# Nanobody substitutions against an HPr family phosphocarrier protein

The target is an HPr family phosphocarrier protein from Eubacteriales.

Target sequence: MKIMRIKLNTLNDANSLVKSIDKYNYDIDAVCGRYVIDAKSIMGLLSLGIPKEIFIVIHTNNKDVISKFEEDISKWKVEE

Starting nanobody, numbered sequentially rather than by an antibody scheme: EVQLVESGGGLVQAGGSLRLSCVASGINVFEFFIAWYRQPPGNERDWVATIRGSKIIYADSVKGRFTVSRDNAKNTLYLQMNSLEPEDTATYYCWDLGLEIWGQGTLVTVSS

A model of the two together, with the target as the first chain:
Amino acid sequence: MKIMRIKLNTLNDANSLVKSIDKYNYDIDAVCGRYVIDAKSIMGLLSLGIPKEIFIVIHTNNKDVISKFEEDISKWKVEE
Amino acid sequence: EVQLVESGGGLVQAGGSLRLSCVASGINVFEFFIAWYRQPPGNERDWVATIRGSKIIYADSVKGRFTVSRDNAKNTLYLQMNSLEPEDTATYYCWDLGLEIWGQGTLVTVSS
């Protein structure tokens, strides 16, 4: 499992995030405070209130998948 | 002071079962996102399972063999481990995202 902090500034960021991660056949959560939603759900992401910093979590131990996932979301990462 | 304390580890033969406990003290901390991890000797920590709200997600290597449950009255999370294999040998930890804390771990050794 990998947890990363990202910032979504616009609705386009949220749409692009969903498109980038939808290909992964894993559970991916967006976590904001006490709220946990499906990061593949555009309606879920918008419900958190954009612009927003969130934790994004991919549930796998496959290191190749994690590395590719980090690369695909790298442009939104807050702390690299 | 808030702490996570794991217990229930020990030596067990392959095919056996163990139940681990993670007790939170100080406050009710099982609110939204809790995970079990394990660290095999000389290796990195691996994710085992996540419990969040009413949903539980398992790593593929343990799915069907391990079960997470909780007892809110005791502020305790359980990991029931069945059909244990030598590759399950590790120190097992619980972790809470909201508190960003780890327990001290409990050692599980599975002999062939």
């Amino acid at each position: 499992m990998k947890i990363m902090r990202i910032k979504l500034n616009t609705l386009n960021d949220a749409n692009s995030l969903v498109k980038s991660i939808d290909k992964y056949n894993y559970d991916i959560d967006a976590v904001c405070g006490r709220y946990v939603i499906d990061a593949k759900s555009i309606m879920g992401l918008l419900s958190l209130g954009i612009p927003k910093e969130i934790f994004i979590v991919i549930h796998t131990n496959n290191k190749d998948v994690i590395s590719k996932f980090e690369e695909d979301i790298s442009k939104w990462k807050v702390e690299e | 002071e808030v702490q996570l304390v794991e217990s229930g580890g020990g030596l067990v033969q392959a095919g056996g079962s163990l139940r681990l406990s993670c007790v939170a003290s100080g406050i009710n901390v099982f609110e939204f996102f809790i995970a079990w991890y394990r660290q095999p000797p000389g290796n990195e920590r691996d994710w085992v399972a996540t419990i969040r709200g009413s949903k539980i997600i398992y790593a593929d290597s343990v799915k069907g063999r391990f079960t997470v449950s909780r007892d809110n009255a005791k502020n305790t999370l359980y990991l029931q481990m069945n059909s244990l294999e030598p590759e399950d040998t590790a120190t097992y930890y619980c972790w809470d995202l909201g508190l960003e804390i780890w327990g001290q771990g409990t050692l599980v050794t599975v002999s062939s």

All structures here are computed, and every statement about binding is a prediction from a modelled interface, not a measurement.

## CDR1 and CDR3

The first candidate carries F32V in the binder's CDR1, where the phenylalanine rests against target R34. It scores level with the starting design, which remains the reference. V32 makes no lasting contact with the target, so the ring's contact with R34 appears to contribute little.

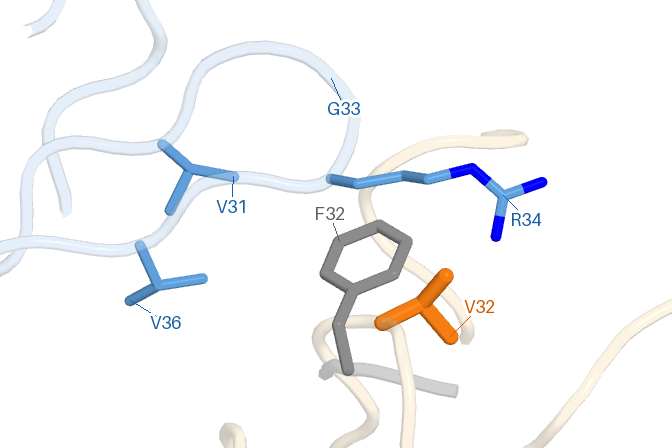
F32V is shown with the old side chain in gray, the new one in orange and target residues V31, G33, R34 and V36 in blue. These views use one predicted model apiece and draw its polar contacts as dashes; the discussion ignores those that don't recur across predictions.

G98Y replaces a CDR3 glycine that has no regular contact with the target. Predicted binding is stronger, and this candidate becomes the reference. Y98 lies against target G33, and binder F33 gains a contact with target D29. A target glycine leaves its backbone exposed for a ring to cover, which may help. Replacing the binder's own glycine may also steady the loop.

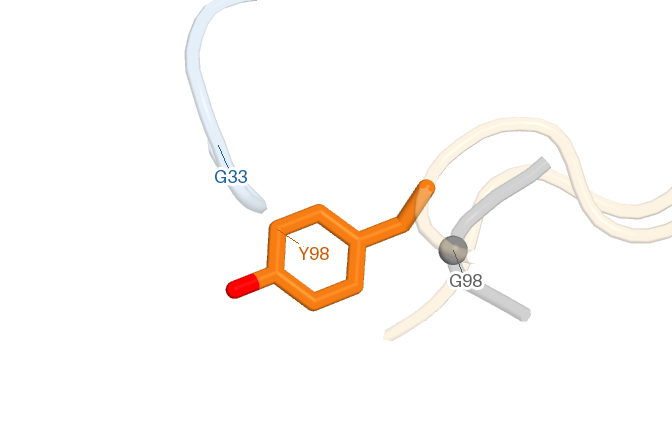
G98Y is shown beside target G33.

Next door, L97M changes a leucine that sits on a hydrophobic patch formed by target I3, V31 and F55. The modelled interface improves, and the substitution is carried forward. M97 touches the same residues, while binder F32 adds contacts with target V31 and V36 and binder F33 loses target D29. The longer, unbranched methionine probably fits the patch more closely, although its unchanged partners do not establish this.

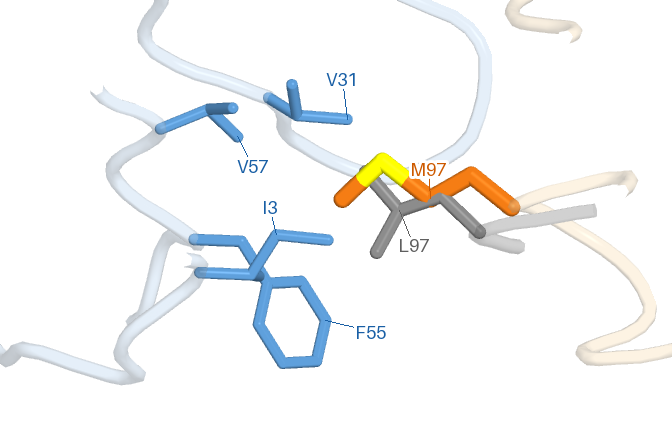
L97M is shown with target I3, V31, F55 and V57.

F33N alters a CDR1 phenylalanine that touches target M1, V31, V36 and H59. The result is a large predicted loss, and the reference stands. N33 retains only V36, and binder F32 loses target V31 and V36, while binder E100 gains a contact with target F55. A small polar amide seems unable to replace a ring that covers this mostly nonpolar surface.

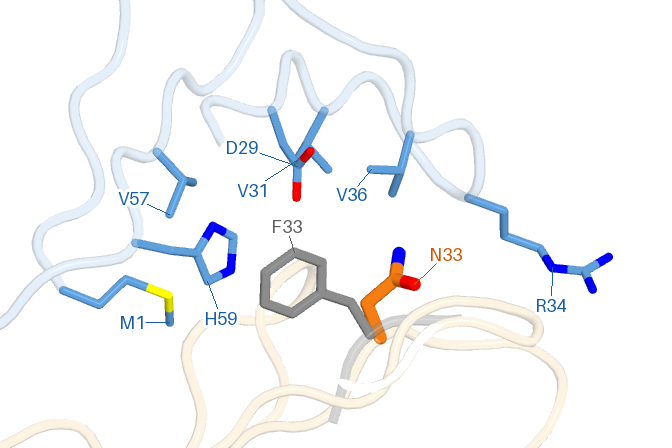
F33N is shown among target residues including M1, V31, V36, V57 and H59.

F32A removes the neighbouring ring, which in the current reference touches target V31, G33, R34 and V36. Predicted binding is essentially unchanged, and the reference keeps F32. The alanine has no persistent target contact, and binder F33 loses target H59. Together with F32V, this suggests that position 32 can touch a broad area while adding little to the modelled interaction.

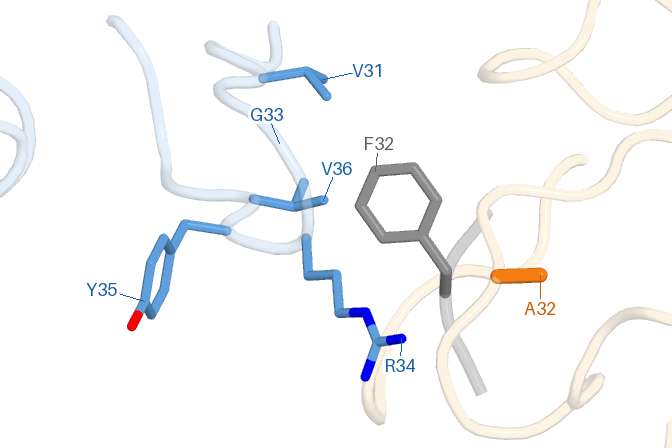
F32A is shown near target V31, G33, R34, Y35 and V36.

## The surface around target H59 and M1

In CDR2, T50R replaces a threonine that both hydrogen bonds to target H59 and presses against it. The candidate scores far below the reference and is set aside. The model cannot place this binder on the target with confidence, so no new contacts can be described. A long, charged arginine plausibly does not fit a space suited to threonine.

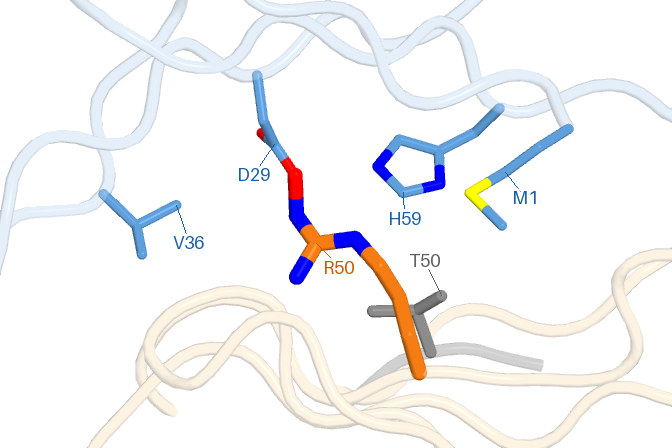
T50R is shown with target M1, D29, V36 and H59.

A35D changes a binder alanine at the end of CDR1 that only grazes target M1. The modelled interface deteriorates sharply, and the alanine stays. D35 just reaches target M1 and I3. Binder F33 loses target M1 and gains R34, and binder F32 loses target V31 and V36. Binder K55 forms a salt bridge with target D29, while binder E100 comes near the like charge of target E80. The likely cost is a carboxylate placed beside nonpolar side chains, with the surrounding contacts rearranging in response.

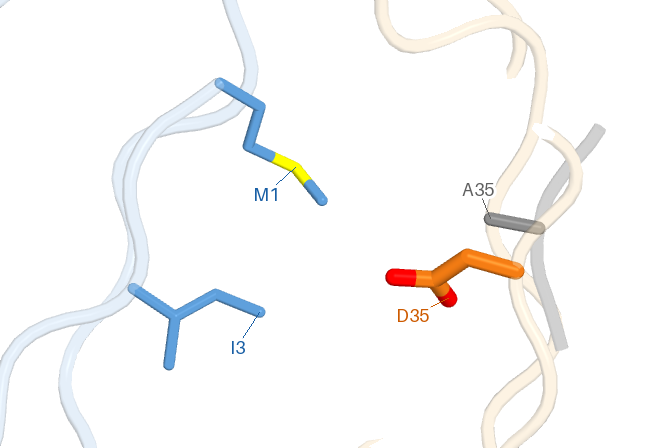
A35D is shown next to target M1 and I3.

T50S removes just a methyl group from the binder threonine that lies against target H59 and hydrogen bonds to it. Predicted binding is much weaker, so T50 is retained. Serine keeps the hydrogen bond but loses the close packing with H59, and binder F32 loses target V31. The hydroxyl alone is apparently insufficient. With arginine also scoring poorly, the position seems to need threonine's compact, branched shape.

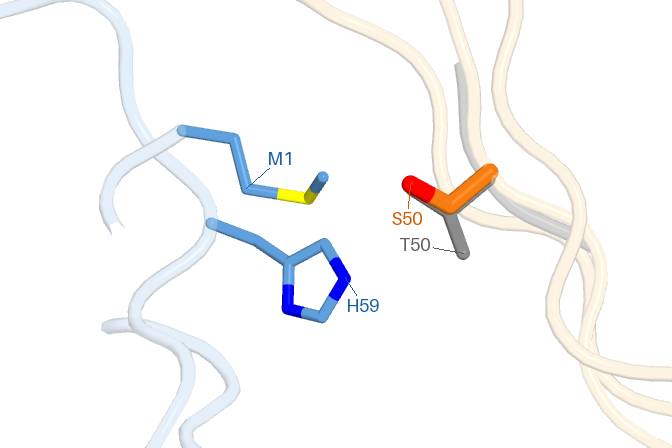
T50S is shown with target M1 and H59.

A35M puts a long nonpolar side chain in place of the binder alanine that brushes target M1. This candidate is inferior by the score and is not kept. M35 makes real contact with target M1 and I3, but binder F33 loses target M1 while gaining D29, and binder F32 loses target V31 and V36. Both aspartate and methionine at position 35 separate F33 from M1. This suggests that a larger residue crowds the ring, with charge imposing a further penalty.

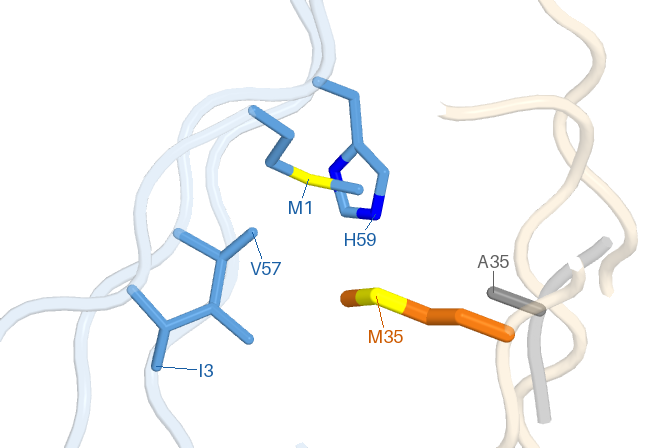
A35M is shown with target M1, I3, V57 and H59.

## CDR2 and the loop edges

I57S changes a CDR2 isoleucine that lies against target D27 and H59. It brings a predicted gain and becomes the new reference. S57 keeps both contacts and adds a hydrogen bond to D27, and binder K55 now also rests against that aspartate. A small hydroxyl probably suits the acidic side chain better than a bulky hydrocarbon, which offers it no polar partner.

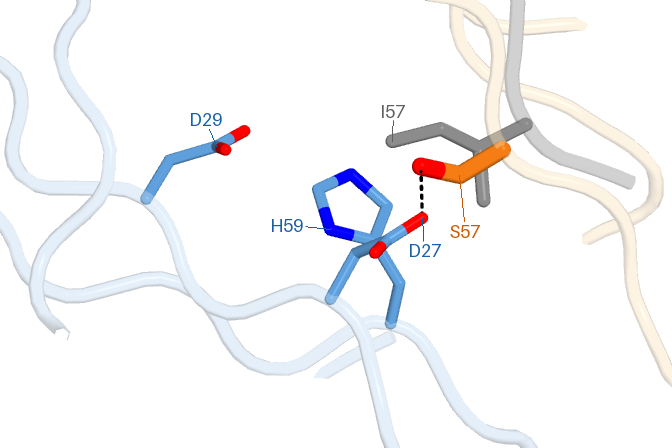
I57S is shown with target D27, D29 and H59.

F30I alters a CDR1 phenylalanine with no sustained target contact. The candidate scores about the same as the reference and is not adopted. I30 also stays clear of the target, consistent with a position outside the binding surface.

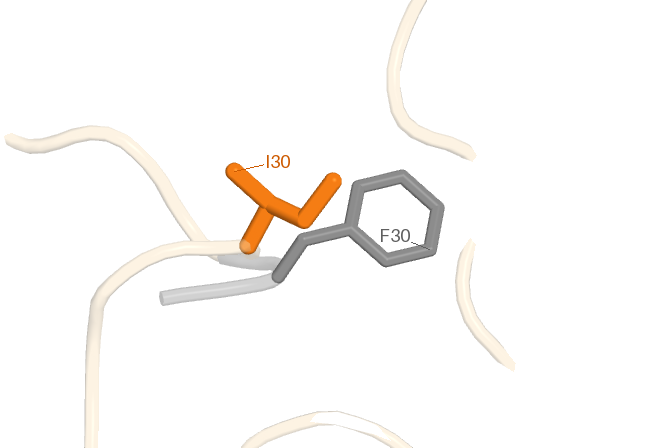
F30I is shown, with no target residue close enough to be drawn.

E100N removes the charge from a CDR3 glutamate that does not consistently reach the target. The modelled interface neither improves nor deteriorates, and E100 remains. The asparagine finds no partner either, so the charge here seems unimportant in this pose.

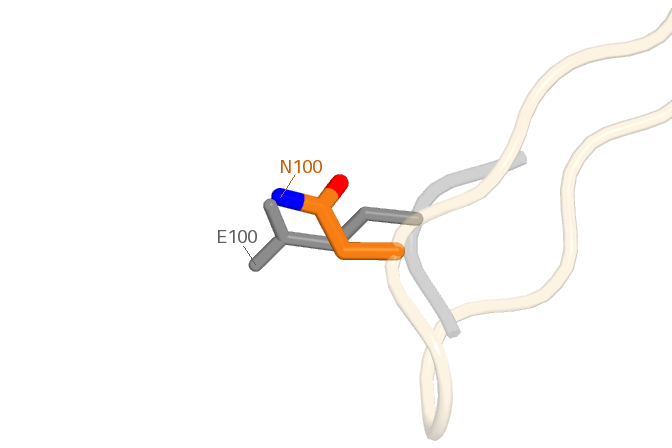
E100N is shown, with no target residue within drawing range.

Y98Q replaces the binder tyrosine introduced earlier, which now touches target G33 and R34. There is no clear change in predicted binding, and the reference keeps Y98. Glutamine holds neither contact, so the ring's contacts alone do not explain the earlier gain from G98Y. An effect of replacing glycine on the loop's shape or flexibility would fit both results, but remains an inference.

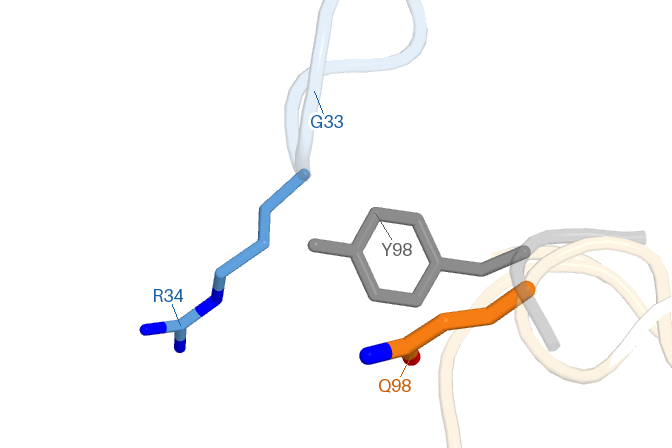
Y98Q is shown near target G33 and R34.

## The acidic patch of the target and the rim of CDR1

S57G removes the binder side chain that hydrogen bonds to target D27 and touches both D27 and H59. Predicted binding is weaker, and the serine stays. Glycine has no stable target contact. Binder T50 loses its hydrogen bond to target H59, binder R52 loses its packing with target D29, and binder K55 no longer lies against target D27. A new salt bridge from R52 to D27 does not compensate. Serine's benefit therefore appears to go beyond removing bulk, and it may help hold the nearby CDR2 contacts in place.

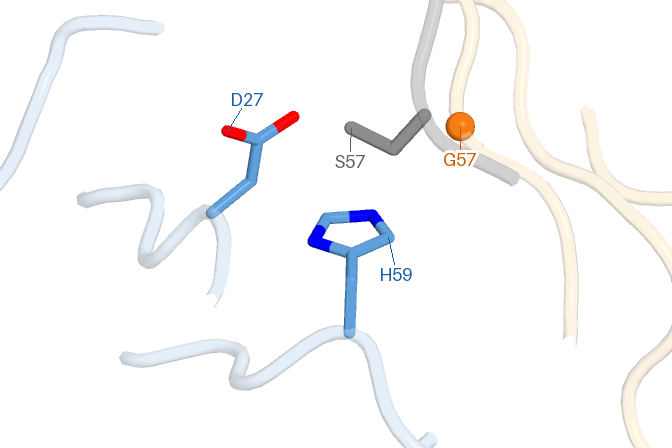
S57G is shown with target D27 and H59.

K55R exchanges a CDR2 lysine that rests against target D27 and forms a salt bridge with it. The candidate scores on a par with the reference, which keeps K55. Arginine forms its salt bridge with target D29 instead. With two aspartates close together, either basic residue can apparently find a comparable partner.

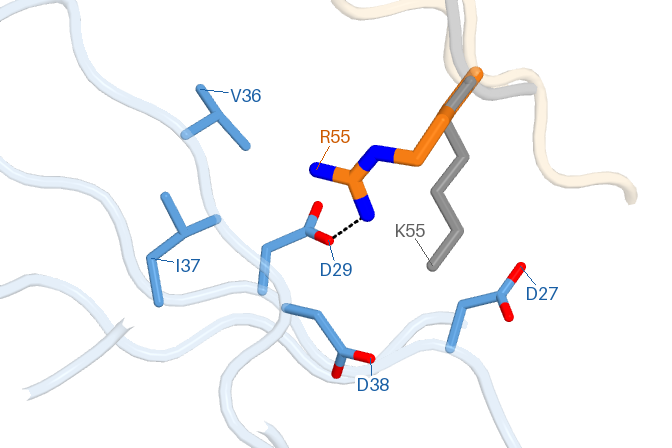
K55R is shown with target D27, D29, V36, I37 and D38.

N28T changes a CDR1 asparagine that makes no dependable contact with the target. Predicted binding holds steady, and the substitution is not carried forward. T28 likewise stays off the target, as expected for a position away from the interface.

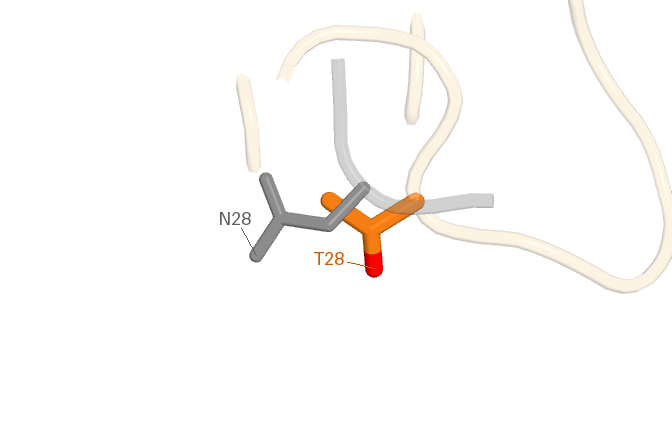
N28T is shown, with no target residue near enough to appear.

S57P places proline at the binder serine that contacts target D27 and H59 and hydrogen bonds to D27. A large predicted loss follows, leaving the reference as it is. P57 still touches both residues, but the hydrogen bond is gone and binder K55 loses its packing with D27. Isoleucine also lacks that bond, so its absence may be only part of the cause. Proline's constrained backbone and missing amide hydrogen may additionally distort this strand of the binder.

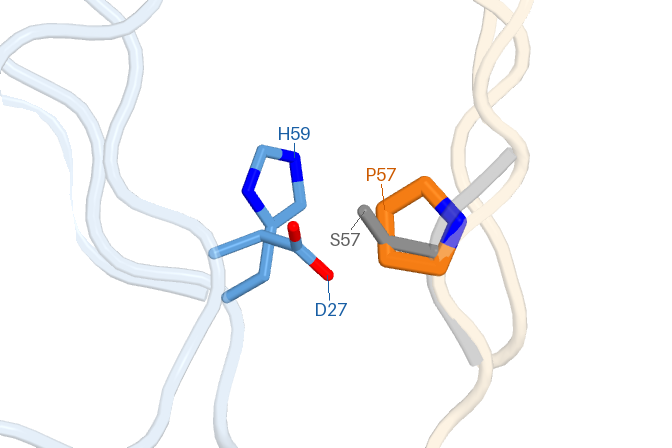
S57P is shown beside target D27 and H59.

R52W replaces a CDR2 arginine that lies along target D29 and V36 and forms a salt bridge with D29. The candidate scores below the reference, and R52 is retained. Tryptophan spreads over target M1, I3, D29, V36 and V57 but cannot form the salt bridge, and binder K55 moves in to pair with D29. Binder F33 loses target M1 and V57 and takes up target R34, which binder F32 gives up. The indole seems to compete with F33 for the same surface, so its wider reach brings no net benefit.

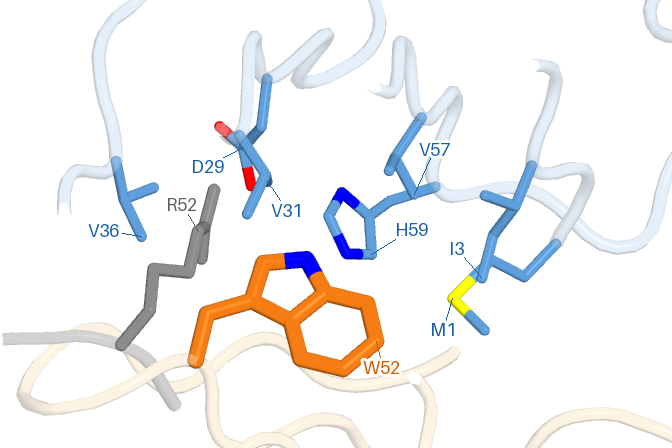
R52W is shown among target residues including M1, I3, D29, V36 and V57.

## The final design

The best design combines G98Y, L97M and I57S. It scores far above the starting nanobody, and its interface is modelled with confidence.

Final sequence: EVQLVESGGGLVQAGGSLRLSCVASGINVFEFFIAWYRQPPGNERDWVATIRGSKISYADSVKGRFTVSRDNAKNTLYLQMNSLEPEDTATYYCWDMYLEIWGQGTLVTVSS

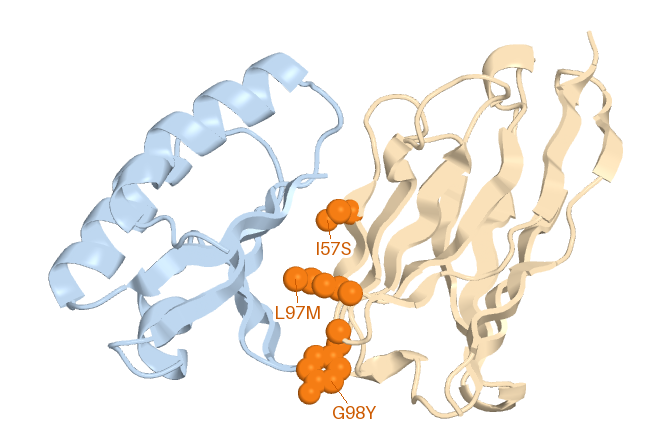
The final complex is shown with the target in pale blue, the binder in pale orange and the side chains that differ from the start as orange spheres.

## What this target wants from a binder

The predictions favor well-fitted nonpolar side chains on the surface formed by target M1, I3, V31, V36, F55 and V57. Binder F33 supplies a large ring over M1 and the valines, and methionine at binder position 97 is preferred to leucine over I3, V31 and F55. Binder position 35 does best as alanine, probably because it leaves room for F33. Binder Y37, W47 and W95 also touch target M1, W47 hydrogen bonds to target N61 through a backbone group, and binder E44 pairs with target K63, but the importance of these residues is untested.

Around target H59, D27 and D29, the predictions favor specific polar partners in CDR2. These are threonine at 50 for both shape and hydrogen bonding, serine at 57 for a hydrogen bond to D27, and arginine at 52 for a salt bridge with D29. Lysine and arginine serve about equally at 55. In CDR3, tyrosine at 98 is preferred to glycine, with glutamine doing about as well as tyrosine. Binder positions 28, 30, 32 and 100 tolerate the substitutions tried.

The predictions disfavor a small polar residue at 33, charge or bulk at 35, a smaller or much larger residue at 50, and glycine or proline at 57. They also disfavor bulky additions, such as M35 or W52, that gain contacts of their own while displacing F33 from the target's hydrophobic surface.